# Designing a nanobody against a SURP motif domain

The target, a SURP motif domain-containing protein from Bilateria: MPSIDVIQTPIEDGKLTTEEVPTTKPSIGIIYPPPEVRNIVDKTASFVARNGPEFENRIRQNEVNNPKFNFLQPTDAYHGYYQHKVEEFKQGRGTL

The starting nanobody: QVQLVESGGGLVQPGGSLRLSCAASGSTDDIYLMGWYRQAPGKQRELVAHITAFDIIKYADSVKGRFTISRDNAKNTVYLQMNSLKPEDTAVYYCNEVRAEAVLRYGRYDGASGSWGQGTQVTVSS

In silico complex, binder last:
């Protein structure tokens, strides 16, 4: 599983004003999937947000042997990202 | 609800090719899968191929390697490229869609609970 733990500091710029504050927040623990995985995760999240947790269970059952849906398992590295997207779509803020 | 319009059928010689199109309109955002079925005279309608919203594809054994299903999401259109056509491929080809809601309600997504097009005739003959 990839681990993303990167602290990014702003690059110094000789024209920076004094209102800049450095970010001190490390990676937040949501692991972003690569684009090909992200597409299926986002689409699934949109369907689940619209259709509810029973539909999620139907997908999980139908795709039990499909690694592209491993993110539906709580132990998968992208599960947190998936749950976040479901919530975004429920609130009407998701994009595909 | 969802309206489906097929096109691309016709008469072709054995070994020839055709490309079918199925354009979906109406309430298309919740379409879980689209697919092609066919019905020859005196036979039951049978699955040819389907593609889910997640690009998971299934083919009937009789068409594997000869037919290719694809989808253009921007146009809500599904295509069936039919190569190496044989006389036994002669049938009316129907487009079908199944919405996620139907999967929940009926537990199935093999076409019985979805919408159908009017069909397009494919005839493979000398």
């Amino acid at each position: 599983m990839p681990s993303i733990d990167v602290i990014q500091t702003p690059i110094e710029d000789g024209k920076l004003t004094t209102e800049e504050v450095p970010t001190t927040k490390p990676s937040i623990g949501i692991i972003y999937p690569p684009p090909e995985v992200r597409n299926i995760v986002d689409k699934t999240a949109s369907f689940v947000a619209r259709n509810g947790p029973e539909f999620e269970n139907r997908i999980r059952q139908n795709e039990v042997n499909n690694p592209k849906f491993n993110f539906l398992q709580p132990t998968d590295a992208y599960h947190g990202y998936y749950q976040h997207k479901v919530e975004e779509f429920k609130q009407g803020r998701g994009t595909l | 609800q969802v309206q489906l319009v097929e096109s691309g059928g016709g008469l072709v010689q054995p070994g020839g090719s055709l490309r079918l199109s199925c354009a979906a309109s109406g309430s298309t955002d919740d379409i879980y899968l689209m697919g092609w079925y066919r019905q020859a005279p005196g036979k039951q309608r049978e699955l040819v191929a389907h593609i889910t919203a997640f690009d998971i594809i299934k083919y009937a054994d009789s068409v594997k390697g000869r037919f290719t299903i694809s989808r253009d999401n921007a146009k809500n259109t599904v295509y069936l490229q039919m190569n190496s056509l044989k006389p036994e491929d002669t049938a009316v080809y129907y487009c079908n869609e199944v919405r996620a809601e139907a999967v929940l309600r009926y537990g199935r997504y093999d076409g019985a609970s979805g919408s159908w097009g009017q069909g397009t005739q494919v005839t493979v003959s000398s």

The site is a largely helical surface of the target. F47, F55, I59 and the loop residue F69 provide hydrophobic patches, bordered by polar and charged residues including K43, T44, R50, N51, E54, R58, N62 and E63.

Numbering runs sequentially along each chain, without an antibody scheme, and residues belong to the nanobody unless labelled as the target's. Each candidate is built on and compared with the baseline, the best design so far. Every structure and effect on binding is a computed estimate, plausible but unmeasured.

## Candidate 1: F54L/L104I

F54 in CDR2 lies against target I40, K43, T44, F47 and F69, while L104 in CDR3 touches target E54 and F55. The candidate is a better predicted binder and becomes the baseline.

L54 keeps target K43, T44 and F69, and I104 adds a backbone hydrogen bond to target R58. Y32 gains target F47 and I59, and D55 forms a salt bridge with target K43, although D30 loses its bond to target N51. The smaller leucine may let its neighbours settle closer.

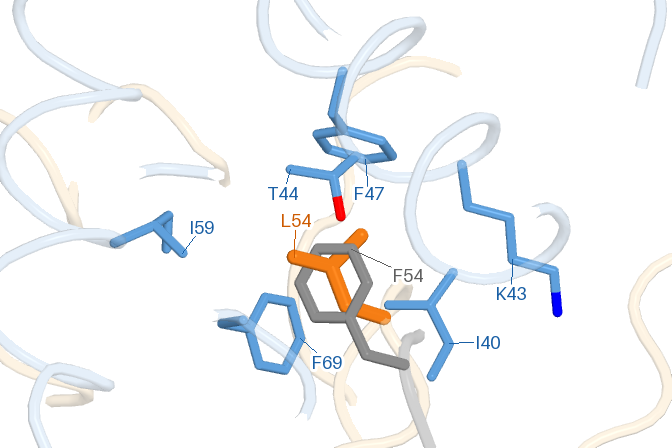
F54L beside target I40, K43, T44, F47, I59 and F69, with the old side chain gray, the new one orange and target residues blue. Dashes in these pictures mark polar contacts in a single prediction; the text counts only contacts that most of the models share.

## Candidate 2: D29N/I104L

D29 in CDR1 makes a backbone hydrogen bond to target R50, as I104 does to target R58. Together the substitutions give a poorer predicted binder.

N29 keeps its bond, but L104 does not, and V103 also leaves target R58. Isoleucine's branching near the backbone may position CDR3 better, though the lost charge at 29 could also matter.

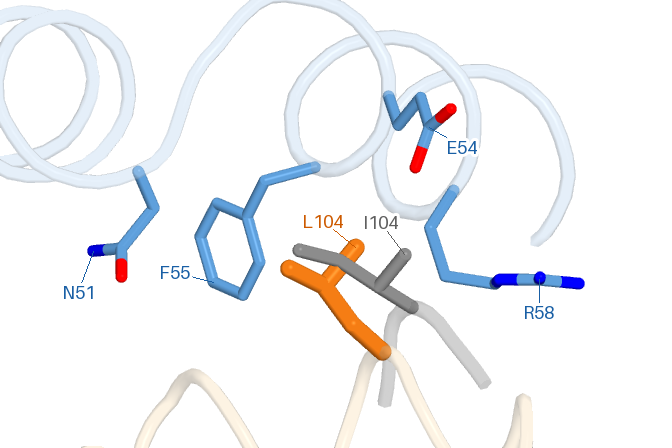
I104L with target N51, E54, F55 and R58.

## Candidate 3: D30N/S113Y

D30 forms a salt bridge with target R50, and S113 in CDR3 has no stable contact. This pair makes a better predicted binder and is carried forward.

N30 rests against target R50 and hydrogen-bonds to target N51, while Y113 makes no lasting contact. An amide can both donate and accept hydrogen bonds, which may suit this polar edge, but the substitutions are not tested separately.

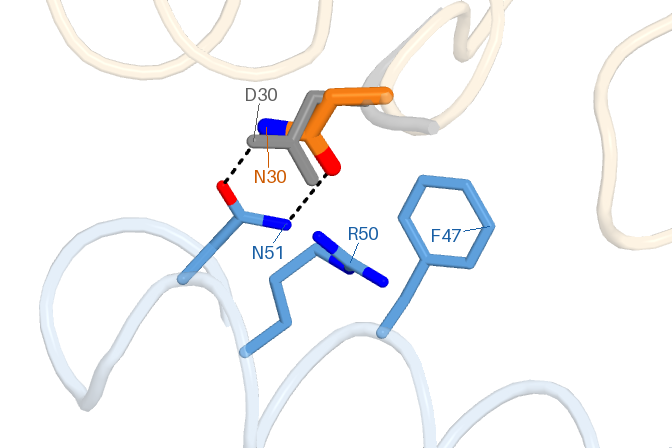
D30N with target F47, R50 and N51.

## Candidate 4: N30W/A53L/V103W

N30 contacts target R50 and N51, A53 touches target F47, and V103 lies on target F55 and R58. The result is a much poorer predicted binder.

W103 adds target I59 and a backbone bond to target R58, but W30 loses the bond to target N51. G107 and Y109 both leave target N62. The added bulk probably displaces this part of CDR3.

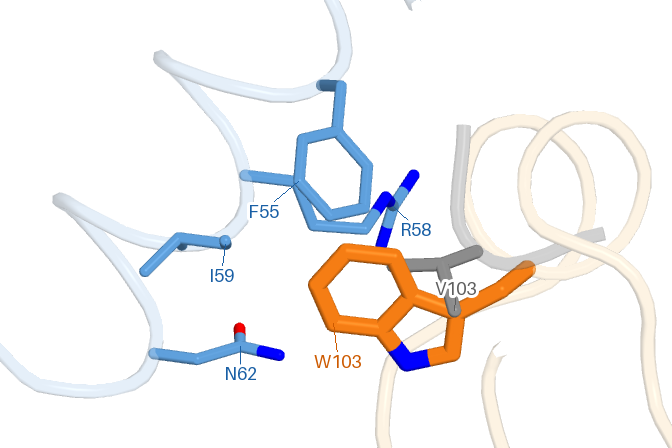
V103W with target F55, R58, I59 and N62.

## Candidate 5: L54F/I104L

L54 touches target K43, T44 and F69, and I104 sits on target E54 and F55. Restoring both starting residues yields a poorer predicted binder.

L104 keeps the bond to target R58 this time. F54 spreads onto target I40, F47 and I59, while Y32 loses the latter two and Y109 loses target I59. The ring seems to compete with its neighbours for the same surface.

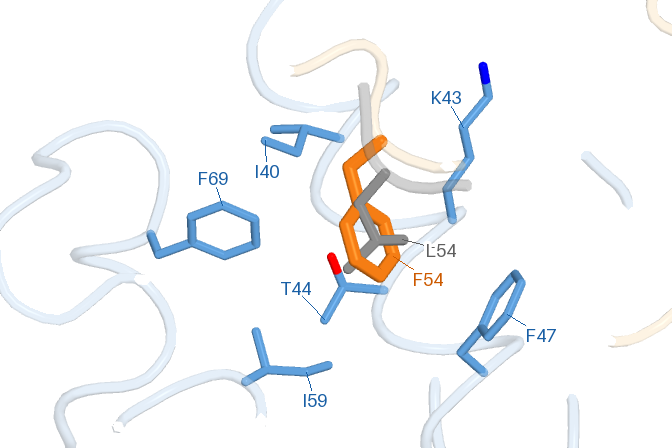
L54F with target I40, K43, T44, F47, I59 and F69.

## Candidate 6: Y32I/Y109K

Y32 in CDR1 covers target F47, F55 and I59. Y109 lies against target I59 and N62 and hydrogen-bonds to target E63. The candidate is a far poorer predicted binder.

No reliable pose emerges, so new contacts cannot be assigned. Removing both rings plausibly takes away too much packing.

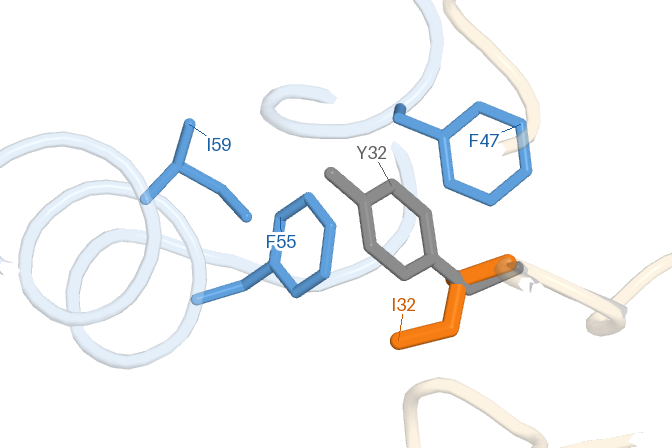
Y32I laid onto the earlier design's pose, with target F47, F55 and I59.

## Candidate 7: D29R/G107W

In this baseline D29 forms a salt bridge with target R50, and G107 makes a backbone hydrogen bond to target N62. A much poorer predicted binder results.

R29 keeps a backbone bond but puts positive charge beside target R50. W107 exchanges its bond for packing on target R58 and Q61, and Y109 switches its hydrogen bond from target E63 to N62. Repulsion and a disturbed loop may both contribute.

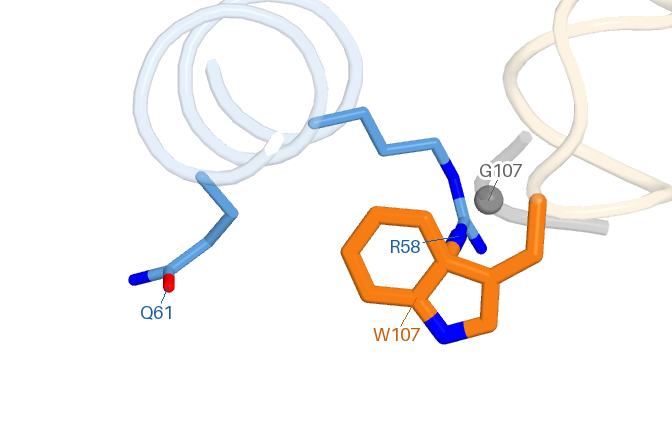
G107W with target R58 and Q61.

## Candidate 8: L54R/G107R/Y109T

L54 contacts target K43, T44 and F69, G107 bonds to target N62, and Y109 spans target I59, N62 and E63. This combination is a far poorer predicted binder.

The model finds no convincing placement. Arginine at 54 would bring charge into a partly hydrophobic patch near target K43, but the CDR3 substitutions could be equally responsible.

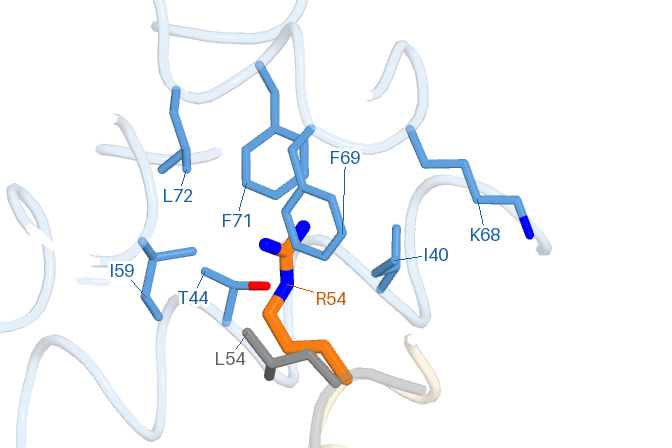
L54R laid onto the earlier design's pose, with target I40, T44, I59, K68, F69, F71 and L72.

## Candidate 9: N30L/I104M

N30 touches target R50 and bonds to target N51, while I104 contacts target E54, F55 and R58. Replacing them produces a much poorer predicted binder.

M104 keeps those partners and adds target N51, but L30, which has no polar group on its side chain, disengages. A100 leaves target F47 and Y109 leaves target I59, suggesting a looser fit across the site.

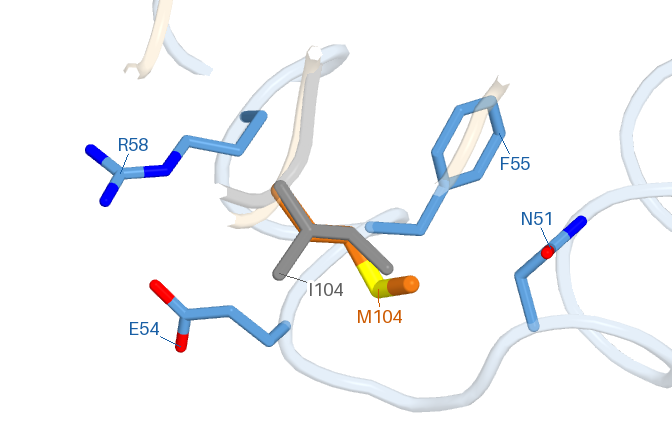
I104M with target N51, E54, F55 and R58.

## Candidate 10: Y32F/R108T/A112K

Y32 covers target F47, F55 and I59, R108 grazes target N62, and A112 has no stable contact. The candidate is a better predicted binder, and all three substitutions enter the baseline.

The contacts are essentially unchanged and do not explain the gain. Dropping the hydroxyl at 32 may suit its hydrophobic surroundings, but that substitution is not isolated.

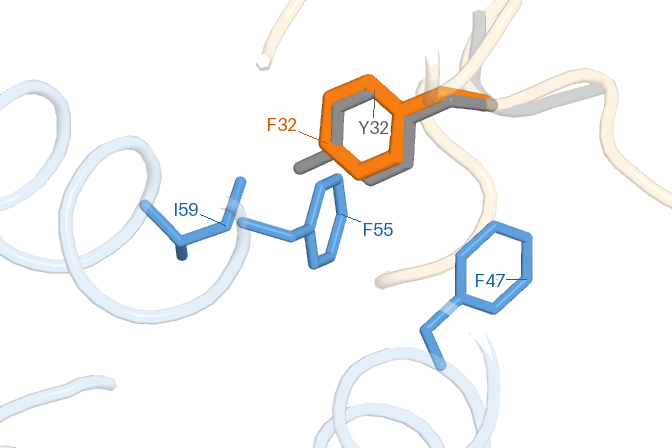
Y32F with target F47, F55 and I59.

## Candidate 11: D29E/G107I

D29 and G107 make backbone hydrogen bonds to target R50 and N62, respectively. With both replaced, the nanobody is a far poorer predicted binder.

E29 preserves the charge and the bond, whereas I107 loses target N62 and leans on target R58. Glycine may permit a close approach or backbone shape that larger residues cannot adopt.

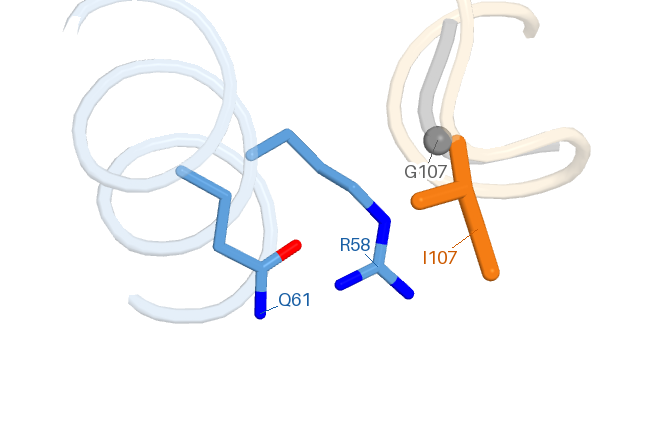
G107I with target R58 and Q61.

## Candidate 12: N30G/V103T/G107Y

N30 bonds to target N51, V103 rests on target F55 and R58, and G107 bonds to target N62. The outcome is a much poorer predicted binder.

G30 detaches, the more polar T103 only brushes its partners, and Y107 shifts to target R58. I104 also loses its backbone bond, so the damage is probably spread over both loops.

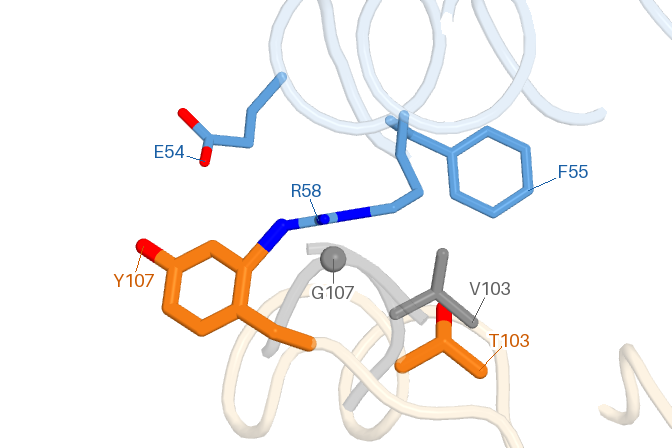
V103T and G107Y with target E54, F55 and R58.

## Candidate 13: N30R/Y109L

N30 bonds to target N51, and Y109 contacts target I59, N62 and E63. These substitutions make a far poorer predicted binder.

R30 keeps that bond and adds another to the backbone of target R50. However, L109 has no lasting contact, G107 loses target N62, and L54 loses target K43. A large ring at 109 may hold this end of CDR3 in place.

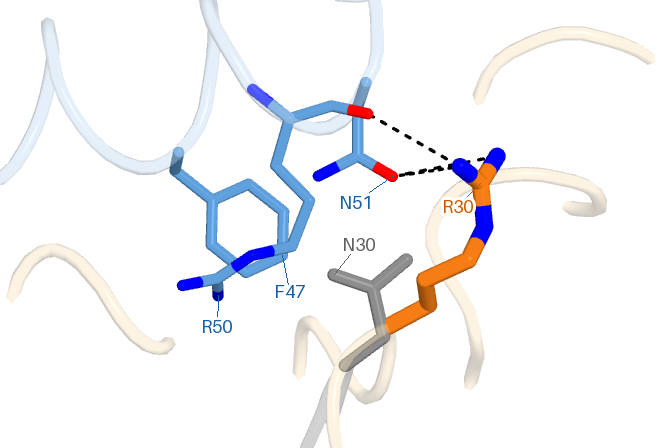
N30R with target F47, R50 and N51.

## Candidate 14: L54I/Y109W

L54 touches target K43, T44 and F69, while Y109 packs against target I59 and N62 and bonds to target E63. The candidate is a comparable predicted binder, and the baseline stands.

I54 adds target I59. W109 touches all three of tyrosine's partners without the hydrogen bond, and T108 gains a bond to target N62. Preserving aliphatic character at 54 and aromatic character at 109 appears sufficient.

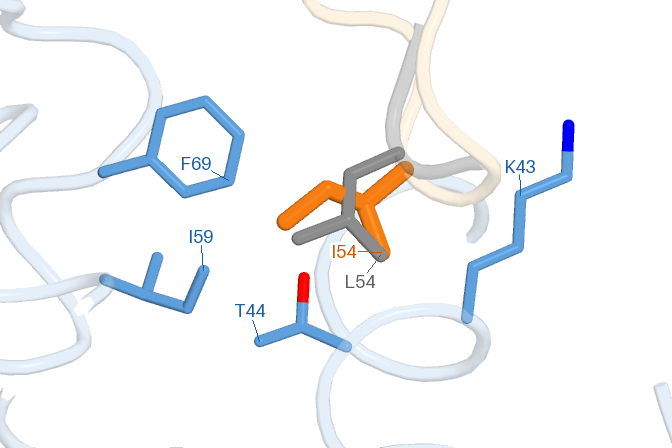
L54I with target K43, T44, I59 and F69.

## Candidate 15: V103L/T108R

V103 lies on target F55 and R58, and T108 just reaches target N62. Predicted binding is about the same, so neither substitution is kept.

L103 adds target I59 and a backbone bond to target R58, while R108 remains peripheral. Both positions seem to allow some variation, although opposing effects could cancel.

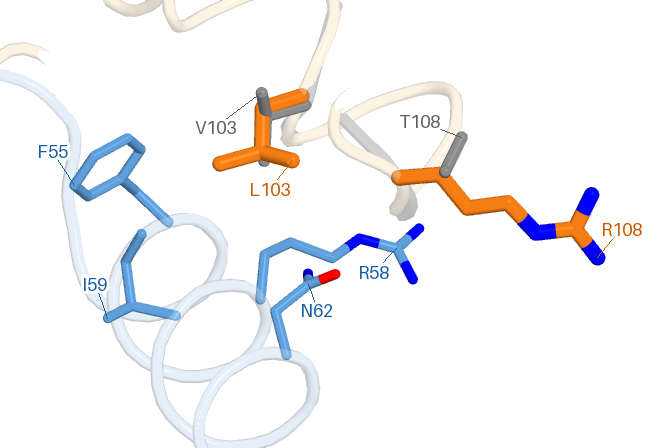
V103L and T108R with target F55, R58, I59 and N62.

## Candidate 16: A53V/I104Y

A53 touches target F47, and I104 contacts target E54, F55 and R58. Enlarging both gives a poorer predicted binder.

These contacts survive and Y104 adds target N51, but V103 loses target R58. Mild crowding is a possible cause.

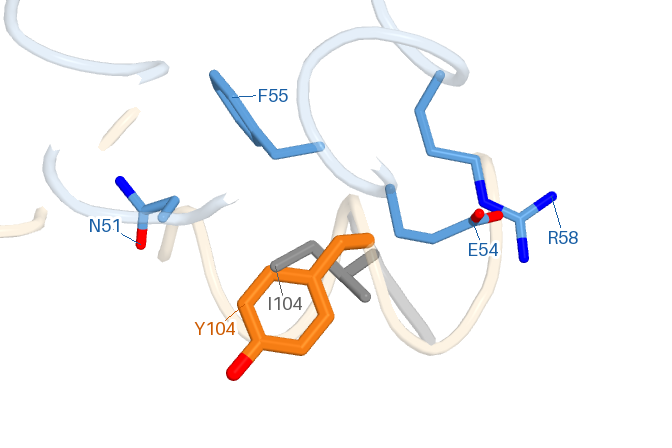
I104Y with target N51, E54, F55 and R58.

## Candidate 17: D29P/I31L/L54T

D29 bonds to target R50, I31 skims target F47, and L54 sits against target K43, T44 and F69. The candidate is a much poorer predicted binder.

The nanobody adopts a different pose, with P29 disengaged, L31 brushing target R58 and T54 on target N51. Proline restricts the backbone and threonine offers less hydrophobic surface, either of which could undermine the earlier arrangement.

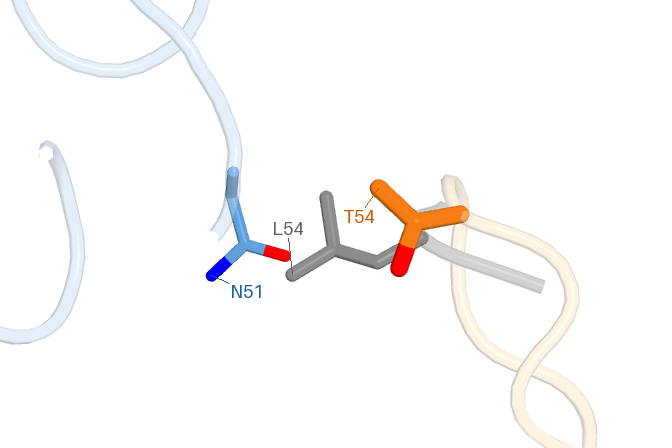
L54T with target N51, showing the old binder laid onto the new pose.

## Candidate 18: D29N/F32V/A100N

D29 bonds to target R50, F32 covers target F47, F55 and I59, and A100 in CDR3 touches target F47 and F55. This set yields a far poorer predicted binder.

No dependable pose is found. Shrinking residue 32 while placing an amide against the target's aromatic rings likely disrupts the hydrophobic centre.

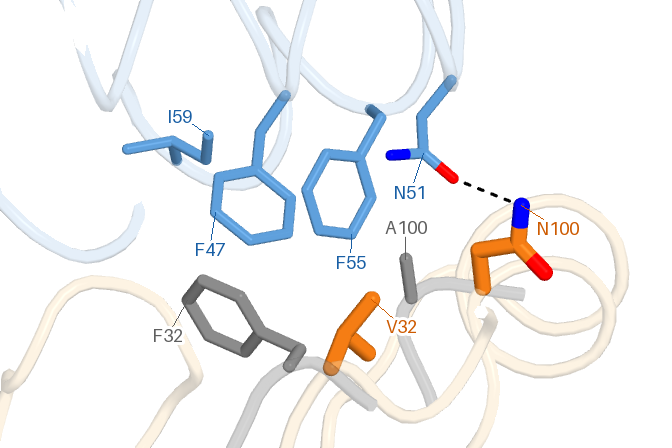
F32V and A100N with target F47, N51, F55 and I59.

## Candidate 19: N30W/R105K

N30 bonds to target N51, and R105 lightly touches target R58. The pair gives a poorer predicted binder.

K105 changes little, while W30 trades the hydrogen bond for packing on target R50. L54 gains target F47 as A100 loses it. The bulky ring may fit this edge less well than the amide.

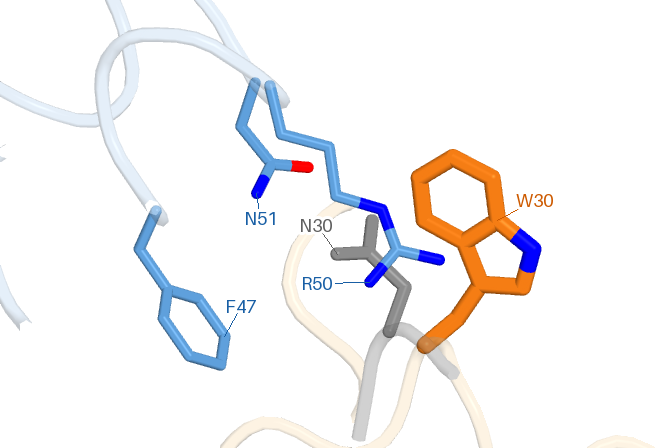
N30W with target F47, R50 and N51.

## The final design

Candidate 10 is the best overall, carrying D30N/Y32F/F54L/L104I/R108T/A112K/S113Y. It is a far better predicted binder than the start, with a confidently modelled interface.

Its sequence: QVQLVESGGGLVQPGGSLRLSCAASGSTDNIFLMGWYRQAPGKQRELVAHITALDIIKYADSVKGRFTISRDNAKNTVYLQMNSLKPEDTAVYYCNEVRAEAVIRYGTYDGKYGSWGQGTQVTVSS

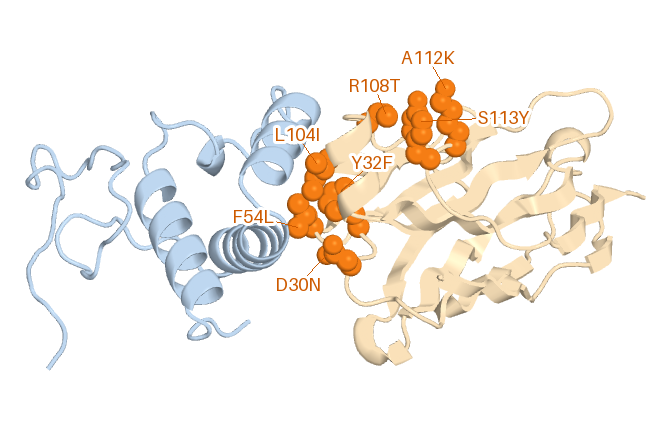
The final complex, with the target pale blue, the binder pale orange and side chains that differ from the start as orange spheres.

## What the target wants

Because substitutions come in groups, individual preferences are inferences. Over target F47, F55 and I59, the predictions favor an aromatic residue at 32, flanked by small A53 and A100. They favor leucine or isoleucine at 54 against target K43, T44 and F69, with D55 pairing with target K43 and I56 touching target E63 and F69.

In CDR3, they favor valine or leucine at 103, isoleucine at 104, glycine at 107 for the backbone bond to target N62, and tyrosine or tryptophan at 109. At the polar edge, they favor D29 beside target R50 and N30 beside target N51.

The predictions argue against removing the ring at 32 or 109, adding a side chain at 107, placing polar residues at 54, 100 or 103, and putting positive charge at 29. Extra bulk also calls for caution, since a larger residue often gains contacts while its neighbours lose theirs.